User: The target is a DUF559 domain-containing protein from Collinsella.

Target sequence: METAFVMMLVMPKREGGLGIRGLEMDYRIEVNARARHLTARSCFYCDVYLPRIHLDIEYHGFFHDDEMRAVEDDERERALRAMGHGVMAIRRWGFFNRAVFGRFMLCIRRKMGISPAALPDEFELRQEELRRFVLRRMA

Starting minibinder: MQREIFEELEREVAQVLRRYRELIEATGEPYTLEELFELVFEAVERVLRRAAREAREARRRQQ

This is the structural model for those sequences.
């Protein structure tokens, strides 16, 4: 799933992706004084991070989280946001829901400053083709 | 290590795109997004799998 997610971000806009450059993988963020009271952890690792807009993008995978995992996710988000990092997350079923997926991708585009005028004419068609490809790999 | 990984990812994707377009022009075959997507997916997966292995090893050594 992470592969498909990264692919949605880095594929050129001509091919339905966001054309993102400068993506960071397994990005380490040290806990500082702003978040020290929110977590016992010394650092967080972001699977996908966009340094230019200080954004942690998370995919919550196949296994359903238990109650402890949900608490840890909330703690992580609060700590990261206290340190000035954005956090956006999508679950597996978000890919299946066109409206949820579309809003998620739009939010990233807006944060990146990608104007609607900069999108190629076939962008939505190509993005839907890319989404359908990803869904086949998720089955 | 992490800078190398994201630079490699970008290079691999760009290389796949270039090779695919060159193949289409040389053979006259119709461009299909599905074929391109499969090639890119395999390249991205390879880079991410290696990156995950290296990250796991690095964290273990820091213990």
């Amino acid at each position: 799933m992470e592969t498909a997610f990264v692919m949605m971000l880095v594929m050129p806009k001509r091919e339905g992706g966001l054309g993102i450059r400068g993506l960071e993988m397994d990005y380490r963020i040290e806990v500082n004084a702003r978040a020290r009271h929110l977590t016992a952890r010394s650092c967080f690792y972001c699977d996908v991070y966009l340094p230019r807009i200080h954004l942690d993008i998370e995919y919550h995978g196949f296994f359903h989280d238990d109650e402890m995992r949900a608490v840890e996710d909330d703690e992580r988000e609060r700590a990261l946001r206290a340190m000035g990092h954005g956090v956006m997350a999508i679950r597996r079923w978000g890919f299946f829901n066109r409206a949820v997926f579309g809003r998620f991708m739009l939010c990233i585009r807006r944060k990146m400053g990608i104007s609607p005028a900069a999108l190629p004419d076939e962008f939505e068609l190509r993005q839907e083709e890319l989404r359908r490809f990803v869904l086949r790999r998720m089955a | 290590m992490q800078r190398e990984i994201f630079e490699e990812l970008e290079r691999e994707v760009a290389q796949v795109l270039r090779r695919y377009r060159e193949l289409i022009e040389a053979t006259g075959e119709p461009y299909t997004l599905e074929e391109l997507f499969e090639l890119v997916f395999e390249a991205v997966e390879r880079v991410l799998r290696r990156a995950a292995r290296e990250a796991r090893e690095a964290r273990r050594r820091q213990q």

None of these binders has been made or tested, and all structures and binding effects are predictions.

In the first trial, what happens with methionine in place of the binder's Phe41?

Reply: Affinity is expected to fall sharply. Phe41, in the binder's second helix, lies against the target's Thr3, Ala4, Met7, Phe133 and Arg137, bridging regions far apart in sequence. With methionine, the model finds no reliable binding position. A thin, flexible chain probably cannot fill the space of the flat ring, and Phe41 stays.

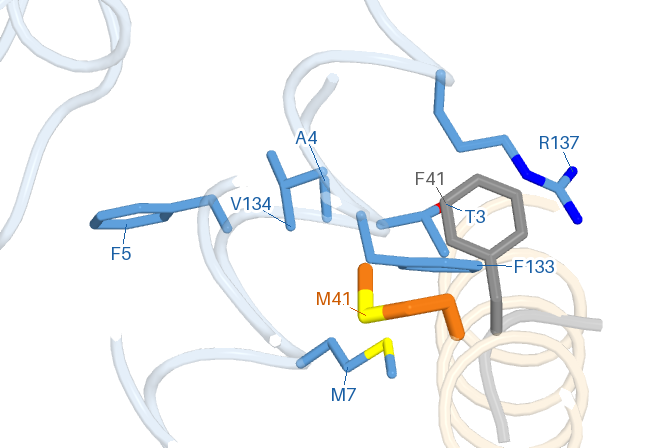
Methionine in place of Phe41, overlaid on the earlier pose near the target's Thr3, Met7, Phe133 and Arg137, with the old side chain gray, the new one orange and target residues blue. Throughout, dashed lines are the polar contacts of just the one model drawn; the description keeps to bonds found in a majority of the models.

User: What about leucine in place of Val13, in the first helix?

Reply: The variant is predicted to bind worse. Val13 only grazes the target's Val10, and with leucine the placement of the binder becomes uncertain. So slight a contact does not explain the loss. Valine is kept.

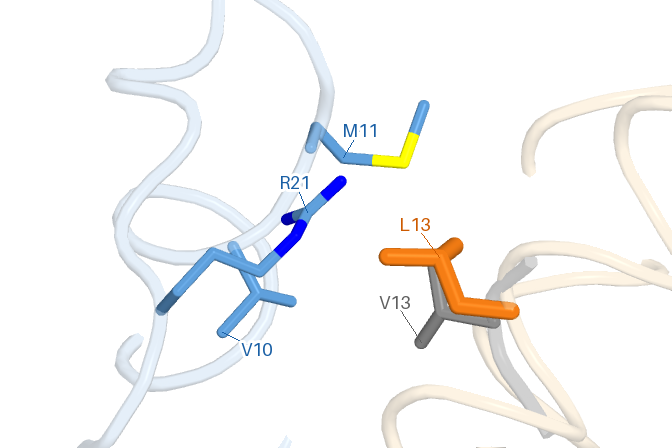
Leucine in place of Val13, beside the target's Val10, Met11 and Arg21.

User: And methionine in place of Phe37?

Reply: This is expected to reduce affinity greatly. Phe37 sits a helical turn from Phe41, in a largely hydrophobic patch formed by the target's Met7, Met11, Glu129, Leu130 and Phe133. No dependable complex emerges with methionine, which suggests that the patch needs the ring's breadth as well as its hydrophobicity. The starting design remains the best so far.

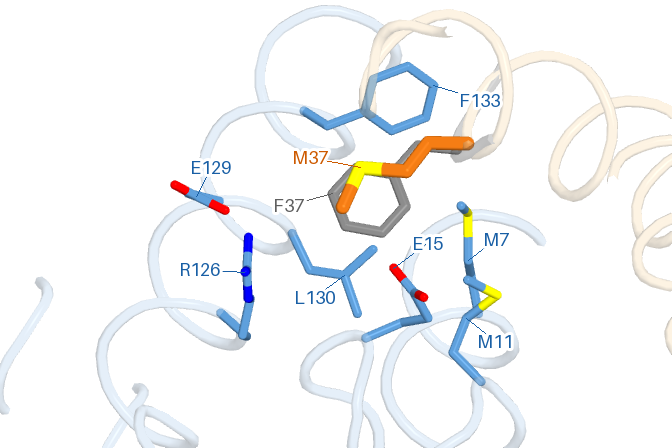
Methionine in place of Phe37, among the target's Met7, Met11, Glu129, Leu130 and Phe133.

User: How does aspartate in place of Glu38 fare?

Reply: Predicted binding is worse, so the change is dropped. Glu38 rests against the target's Phe133. Aspartate keeps the charge on a shorter chain, but the variant has no trustworthy pose to show what the shortening does.

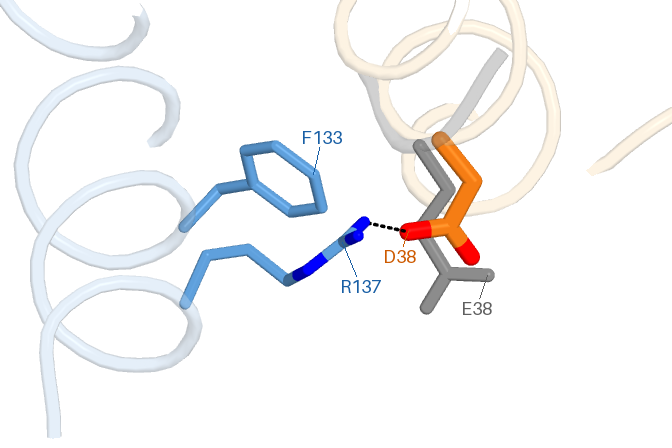
Aspartate in place of Glu38, near the target's Phe133 and Arg137.

User: What about isoleucine in place of Phe41 together with threonine in place of Glu45?

Reply: The pair is predicted to bind far worse and is discarded. It removes the ring between the target's Met7 and Phe133, along with the glutamate that leans on the target's Thr3, and the binder can no longer be placed with confidence. Losing the ring is a plausible cause given the first trial, but the two changes cannot be separated here.

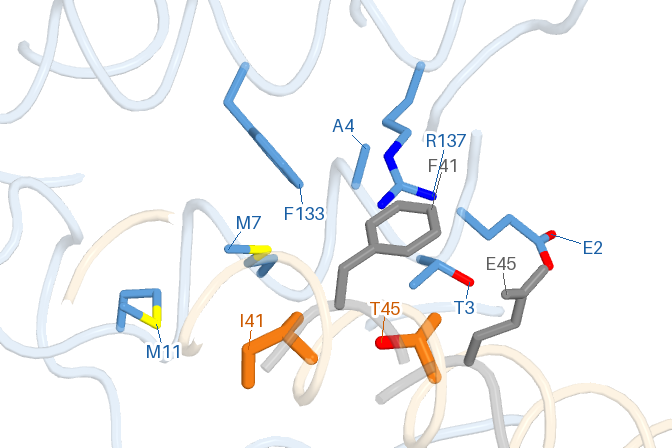
Isoleucine in place of Phe41 and threonine in place of Glu45, overlaid on the earlier pose near the target's Thr3, Met7 and Phe133.

User: What does serine in place of Phe6 do?

Reply: It is expected to enhance affinity, and this becomes the best design so far. Phe6, early in the first helix, lies over the target's loop residues Gly22 and Leu23. Serine instead forms a hydrogen bond to the backbone of Leu23, while the binder's Gln2 stops pressing against the target's Asp26. Exposed backbone offers polar groups, which probably suit a small hydrogen-bonding residue better than a bulky ring.

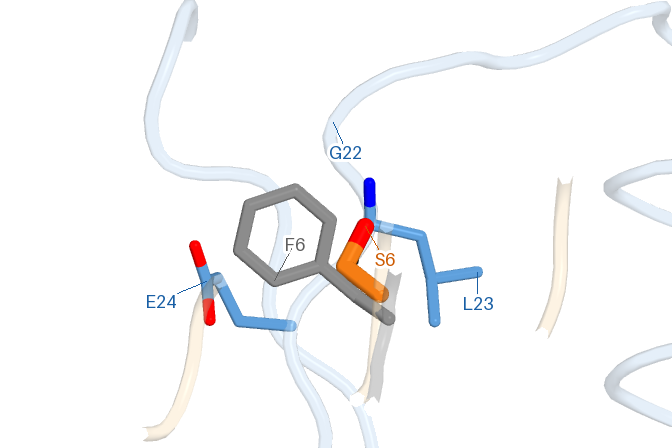
Serine in place of Phe6, beside the target's Gly22, Leu23 and Glu24.

User: Building on that, what about alanine in place of Arg3 and leucine in place of Ala55?

Reply: Predicted affinity is about the same. Position 3, in the binder's opening loop, loses its salt bridge and side-chain packing with the target's Glu24 but keeps its backbone hydrogen bond there. Leu55, late in the second helix, settles against the target's Asp26, which alanine only brushes. The effects may cancel, or both may be small. Neither change is kept.

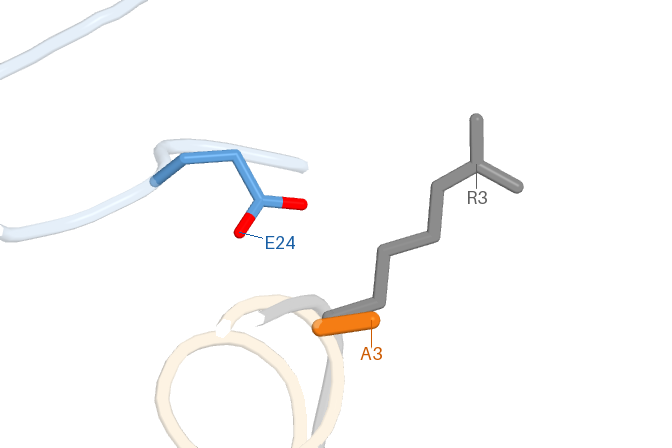
Alanine in place of Arg3, next to the target's Glu24.

User: And aspartate in place of Glu34?

Reply: No real change in affinity is expected. Either acid forms a salt bridge with the target's Arg136, so side-chain length seems unimportant here. Elsewhere, the binder's Leu33, Leu48 and Arg59 lose contact with the target's Arg126, Met25 and Asp26, respectively, at no evident net cost. Glu34 stays.

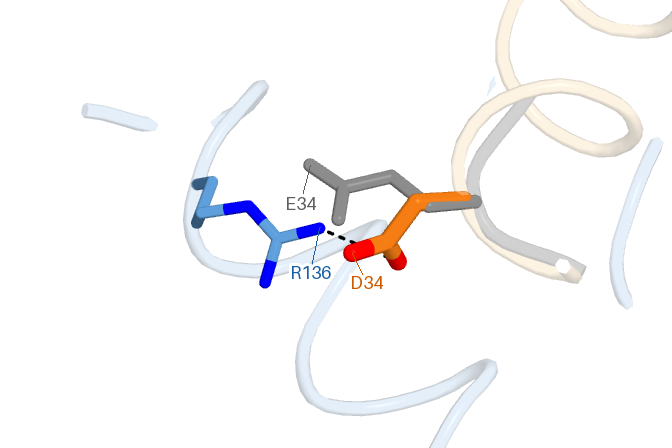
Aspartate in place of Glu34, facing the target's Arg136.

User: What happens with methionine in place of Phe37 now that Ser6 is present?

Reply: It is predicted to bind worse than the best design so far, though the drop is smaller than before. This time the complex can be read: methionine still reaches the target's Met7, Leu130 and Phe133 but misses Met11 and Glu129. The binder's Leu33 also leaves the target's Arg126. New contacts from the binder's Ser6 and Glu34 apparently do not make up for the thinner coverage of the patch, and Phe37 is retained.

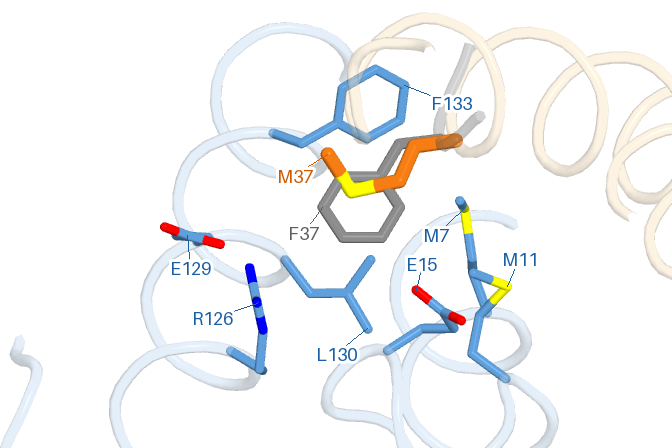
Methionine in place of Phe37, with the target's Met7, Met11, Glu129, Leu130 and Phe133.

User: How about leucine in place of Val44?

Reply: The design is predicted to bind better, and Leu44 is carried forward. On the same helical face as the two phenylalanines, valine touches the target's Thr3 and Val6. Leucine reaches the target's Met7 instead, which both rings also contact, so it probably extends that hydrophobic cluster. Meanwhile, the binder's Ser6 gains contact with the target's Gly22, and its Leu48 leaves the target's Glu2.

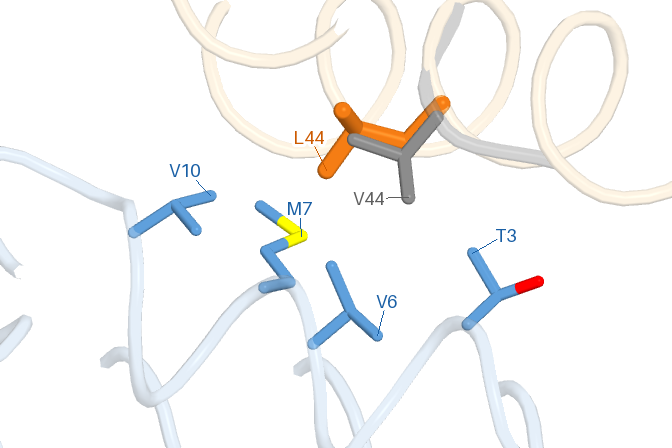
Leucine in place of Val44, near the target's Thr3, Val6, Met7 and Val10.

User: And valine in place of Leu48, a turn further along?

Reply: This change is expected to enhance affinity, giving a new best design so far. Leu48 lies against the target's Thr3, Val6 and Met25. Valine keeps Met25 and trades the others for the target's Glu2, while the binder's Leu9 now meets the target's Val6. A smaller side chain may let the helices settle more comfortably beside the enlarged position 44, although valine is not tried here without Leu44.

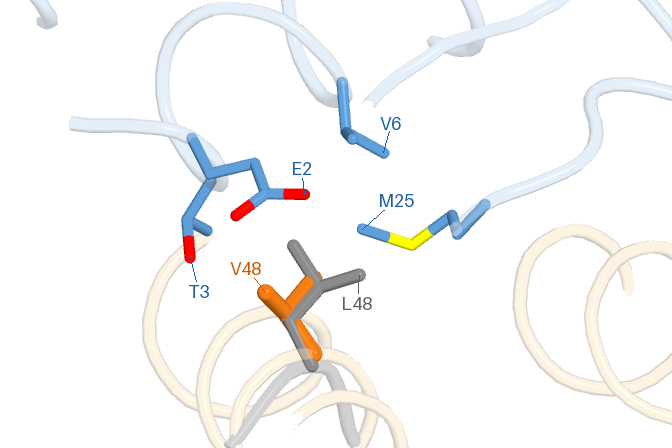
Valine in place of Leu48, among the target's Glu2, Thr3, Val6 and Met25.

User: What does threonine in place of Ile5 do?

Reply: It leaves predicted binding essentially unchanged. At the start of the first helix, both residues touch Met25 on a target strand. Threonine is branched like isoleucine and seems able to maintain that contact despite being smaller and more polar. The change is not adopted.

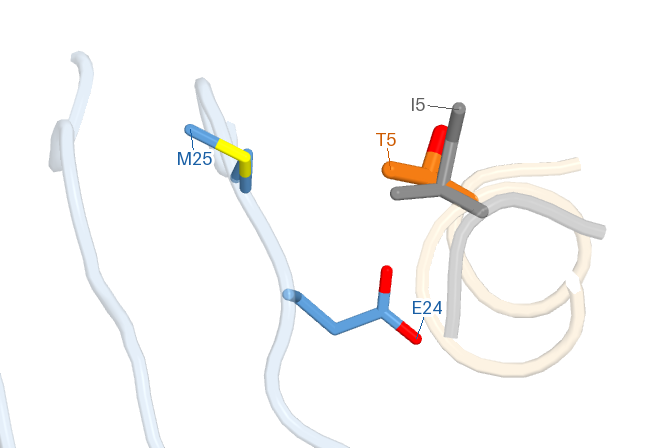
Threonine in place of Ile5, beside the target's Glu24 and Met25.

User: What about aspartate in place of Glu10?

Reply: Affinity is expected to drop. Glu10, in the first helix, lies along the target's Arg21, forms a salt bridge with it and hydrogen-bonds to the backbone of the target's Gly22. Aspartate keeps the packing and hydrogen bond but loses the salt bridge, presumably for lack of reach. Among other shifts, the binder's Val13 and Phe37 lose the target's Pro12 and Glu129, respectively. Glutamate stays.

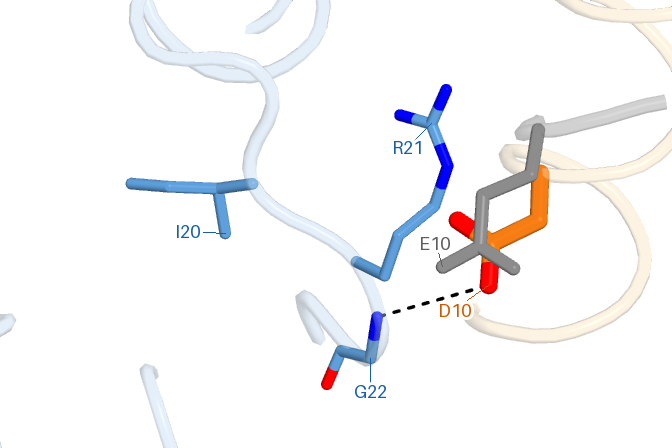
Aspartate in place of Glu10, by the target's Ile20, Arg21 and Gly22.

User: What happens with arginine in place of Gln2 and tryptophan in place of Ile5?

Reply: Together they are predicted to bind better, and both enter the best design so far. Gln2 rests on the target's Tyr27, whereas arginine only skims the target's Tyr27 and Arg28. Trp5 keeps the contact with the target's Met25 and adds a backbone hydrogen bond to the target's Glu24. The binder's Ser6 also gains a hydrogen bond to Glu24 and a backbone-to-backbone one with the target's Leu23.

This closer pairing with the target's strand may outweigh the repulsion from bringing the binder's Glu4 near Glu24. Neither change is tried alone, so the credit belongs to the pair.

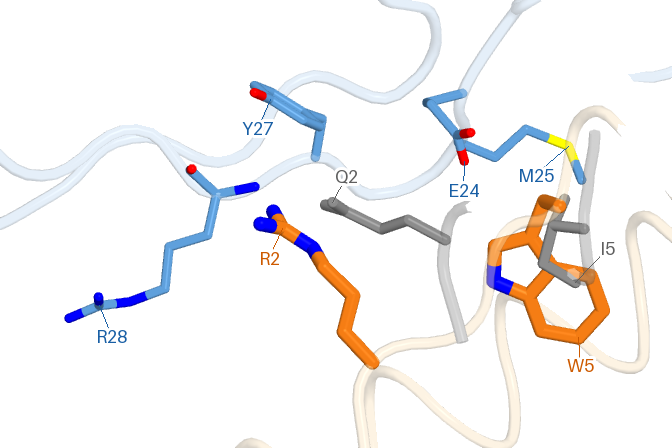
Arginine in place of Gln2 and tryptophan in place of Ile5, along the target's Glu24, Met25, Tyr27 and Arg28.

User: How does aspartate in place of Glu38 fare in this design?

Reply: Here it is expected to make little difference to affinity. Aspartate keeps the contact with the target's Phe133 and forms a salt bridge with the target's Arg137, as does the binder's Glu42. The same change is predicted to weaken the starting design, so its effect seems to depend on the rest of the binder. The added charge pairs bring no clear gain, and Glu38 remains.

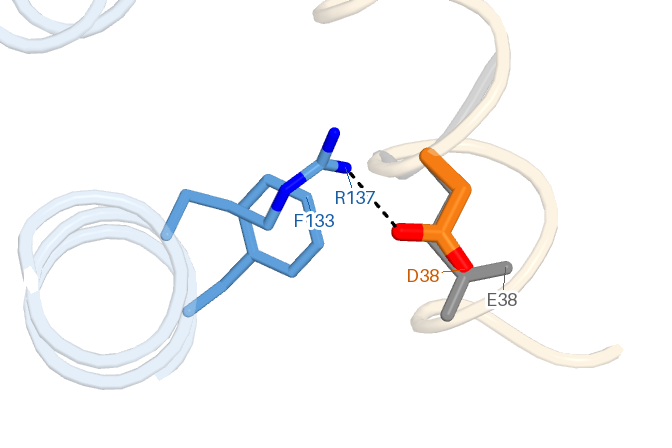
Aspartate in place of Glu38, with the target's Phe133 and Arg137.

User: And glutamate in place of Gln62?

Reply: The variant is predicted to bind about equally well and is not kept. Gln62, at the far end of the second helix, hardly reaches the target's Arg28 and Tyr45. Glutamate forms a salt bridge with the former and a hydrogen bond with the latter. At such a peripheral site, these may merely replace interactions with water.

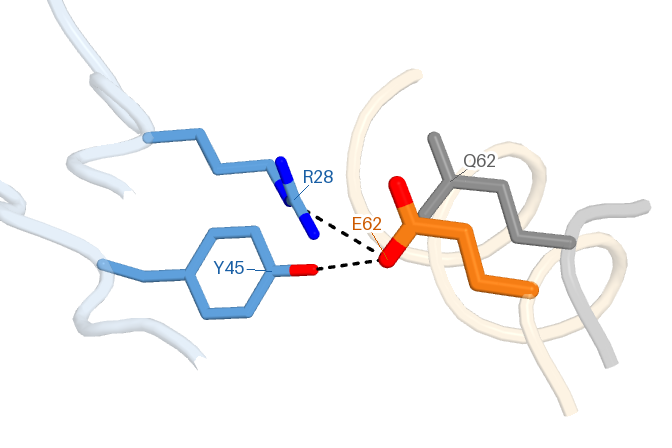
Glutamate in place of Gln62, near the target's Arg28 and Tyr45.

User: What about tyrosine in place of Leu36?

Reply: A large reduction in affinity is expected, so Leu36 stays. Leucine makes only glancing contact with the target's Glu15, while tyrosine presses against both Met11 and Glu15 of that target loop. However, the binder's Leu17, Leu33 and Phe37 lose the target's Pro12, Arg126 and Glu129, respectively. The larger ring probably acts as a wedge, gaining its own contacts at its neighbors' expense.

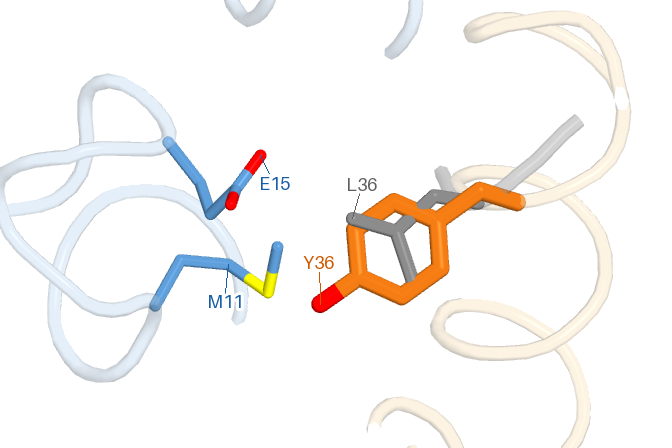
Tyrosine in place of Leu36, beside the target's Met11 and Glu15.

User: Which design comes out best overall?

Reply: It is the one combining Arg2, Trp5, Ser6, Leu44 and Val48, which is predicted to bind far better than the starting design.

Final sequence: MRREWSEELEREVAQVLRRYRELIEATGEPYTLEELFELVFEALERVVRRAAREAREARRRQQ

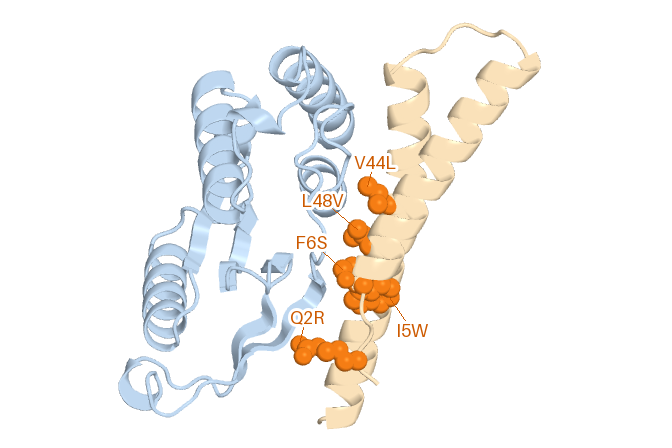
The whole final complex, with the target pale blue, the binder pale orange and the side chains that differ from the start as orange spheres.

User: What does this target want from a binder?

Reply: The predictions favor a hydrophobic stripe along the binder's second helix. Phe37 and Phe41 provide broad rings between the target's Met7 and Phe133, with Val40 alongside. The stripe continues best with leucine at 44 and the smaller valine at 48.

On the first helix, they favor a small hydrogen-bonding residue, serine, at 6 against the target's Leu23 backbone, and a glutamate at 10 long enough to pair with the target's Arg21. Trp5 over the target's Met25 is favored in combination with Arg2. Either acid serves at binder position 34, opposite the target's Arg136.

The predictions argue against giving up either central ring, shortening the binder's Glu10, or adding bulk with leucine at 13 or tyrosine at 36. Extra salt bridges from binder positions 38 and 62 bring no expected gain in affinity, so a new contact is best judged by how the whole interface fits around it.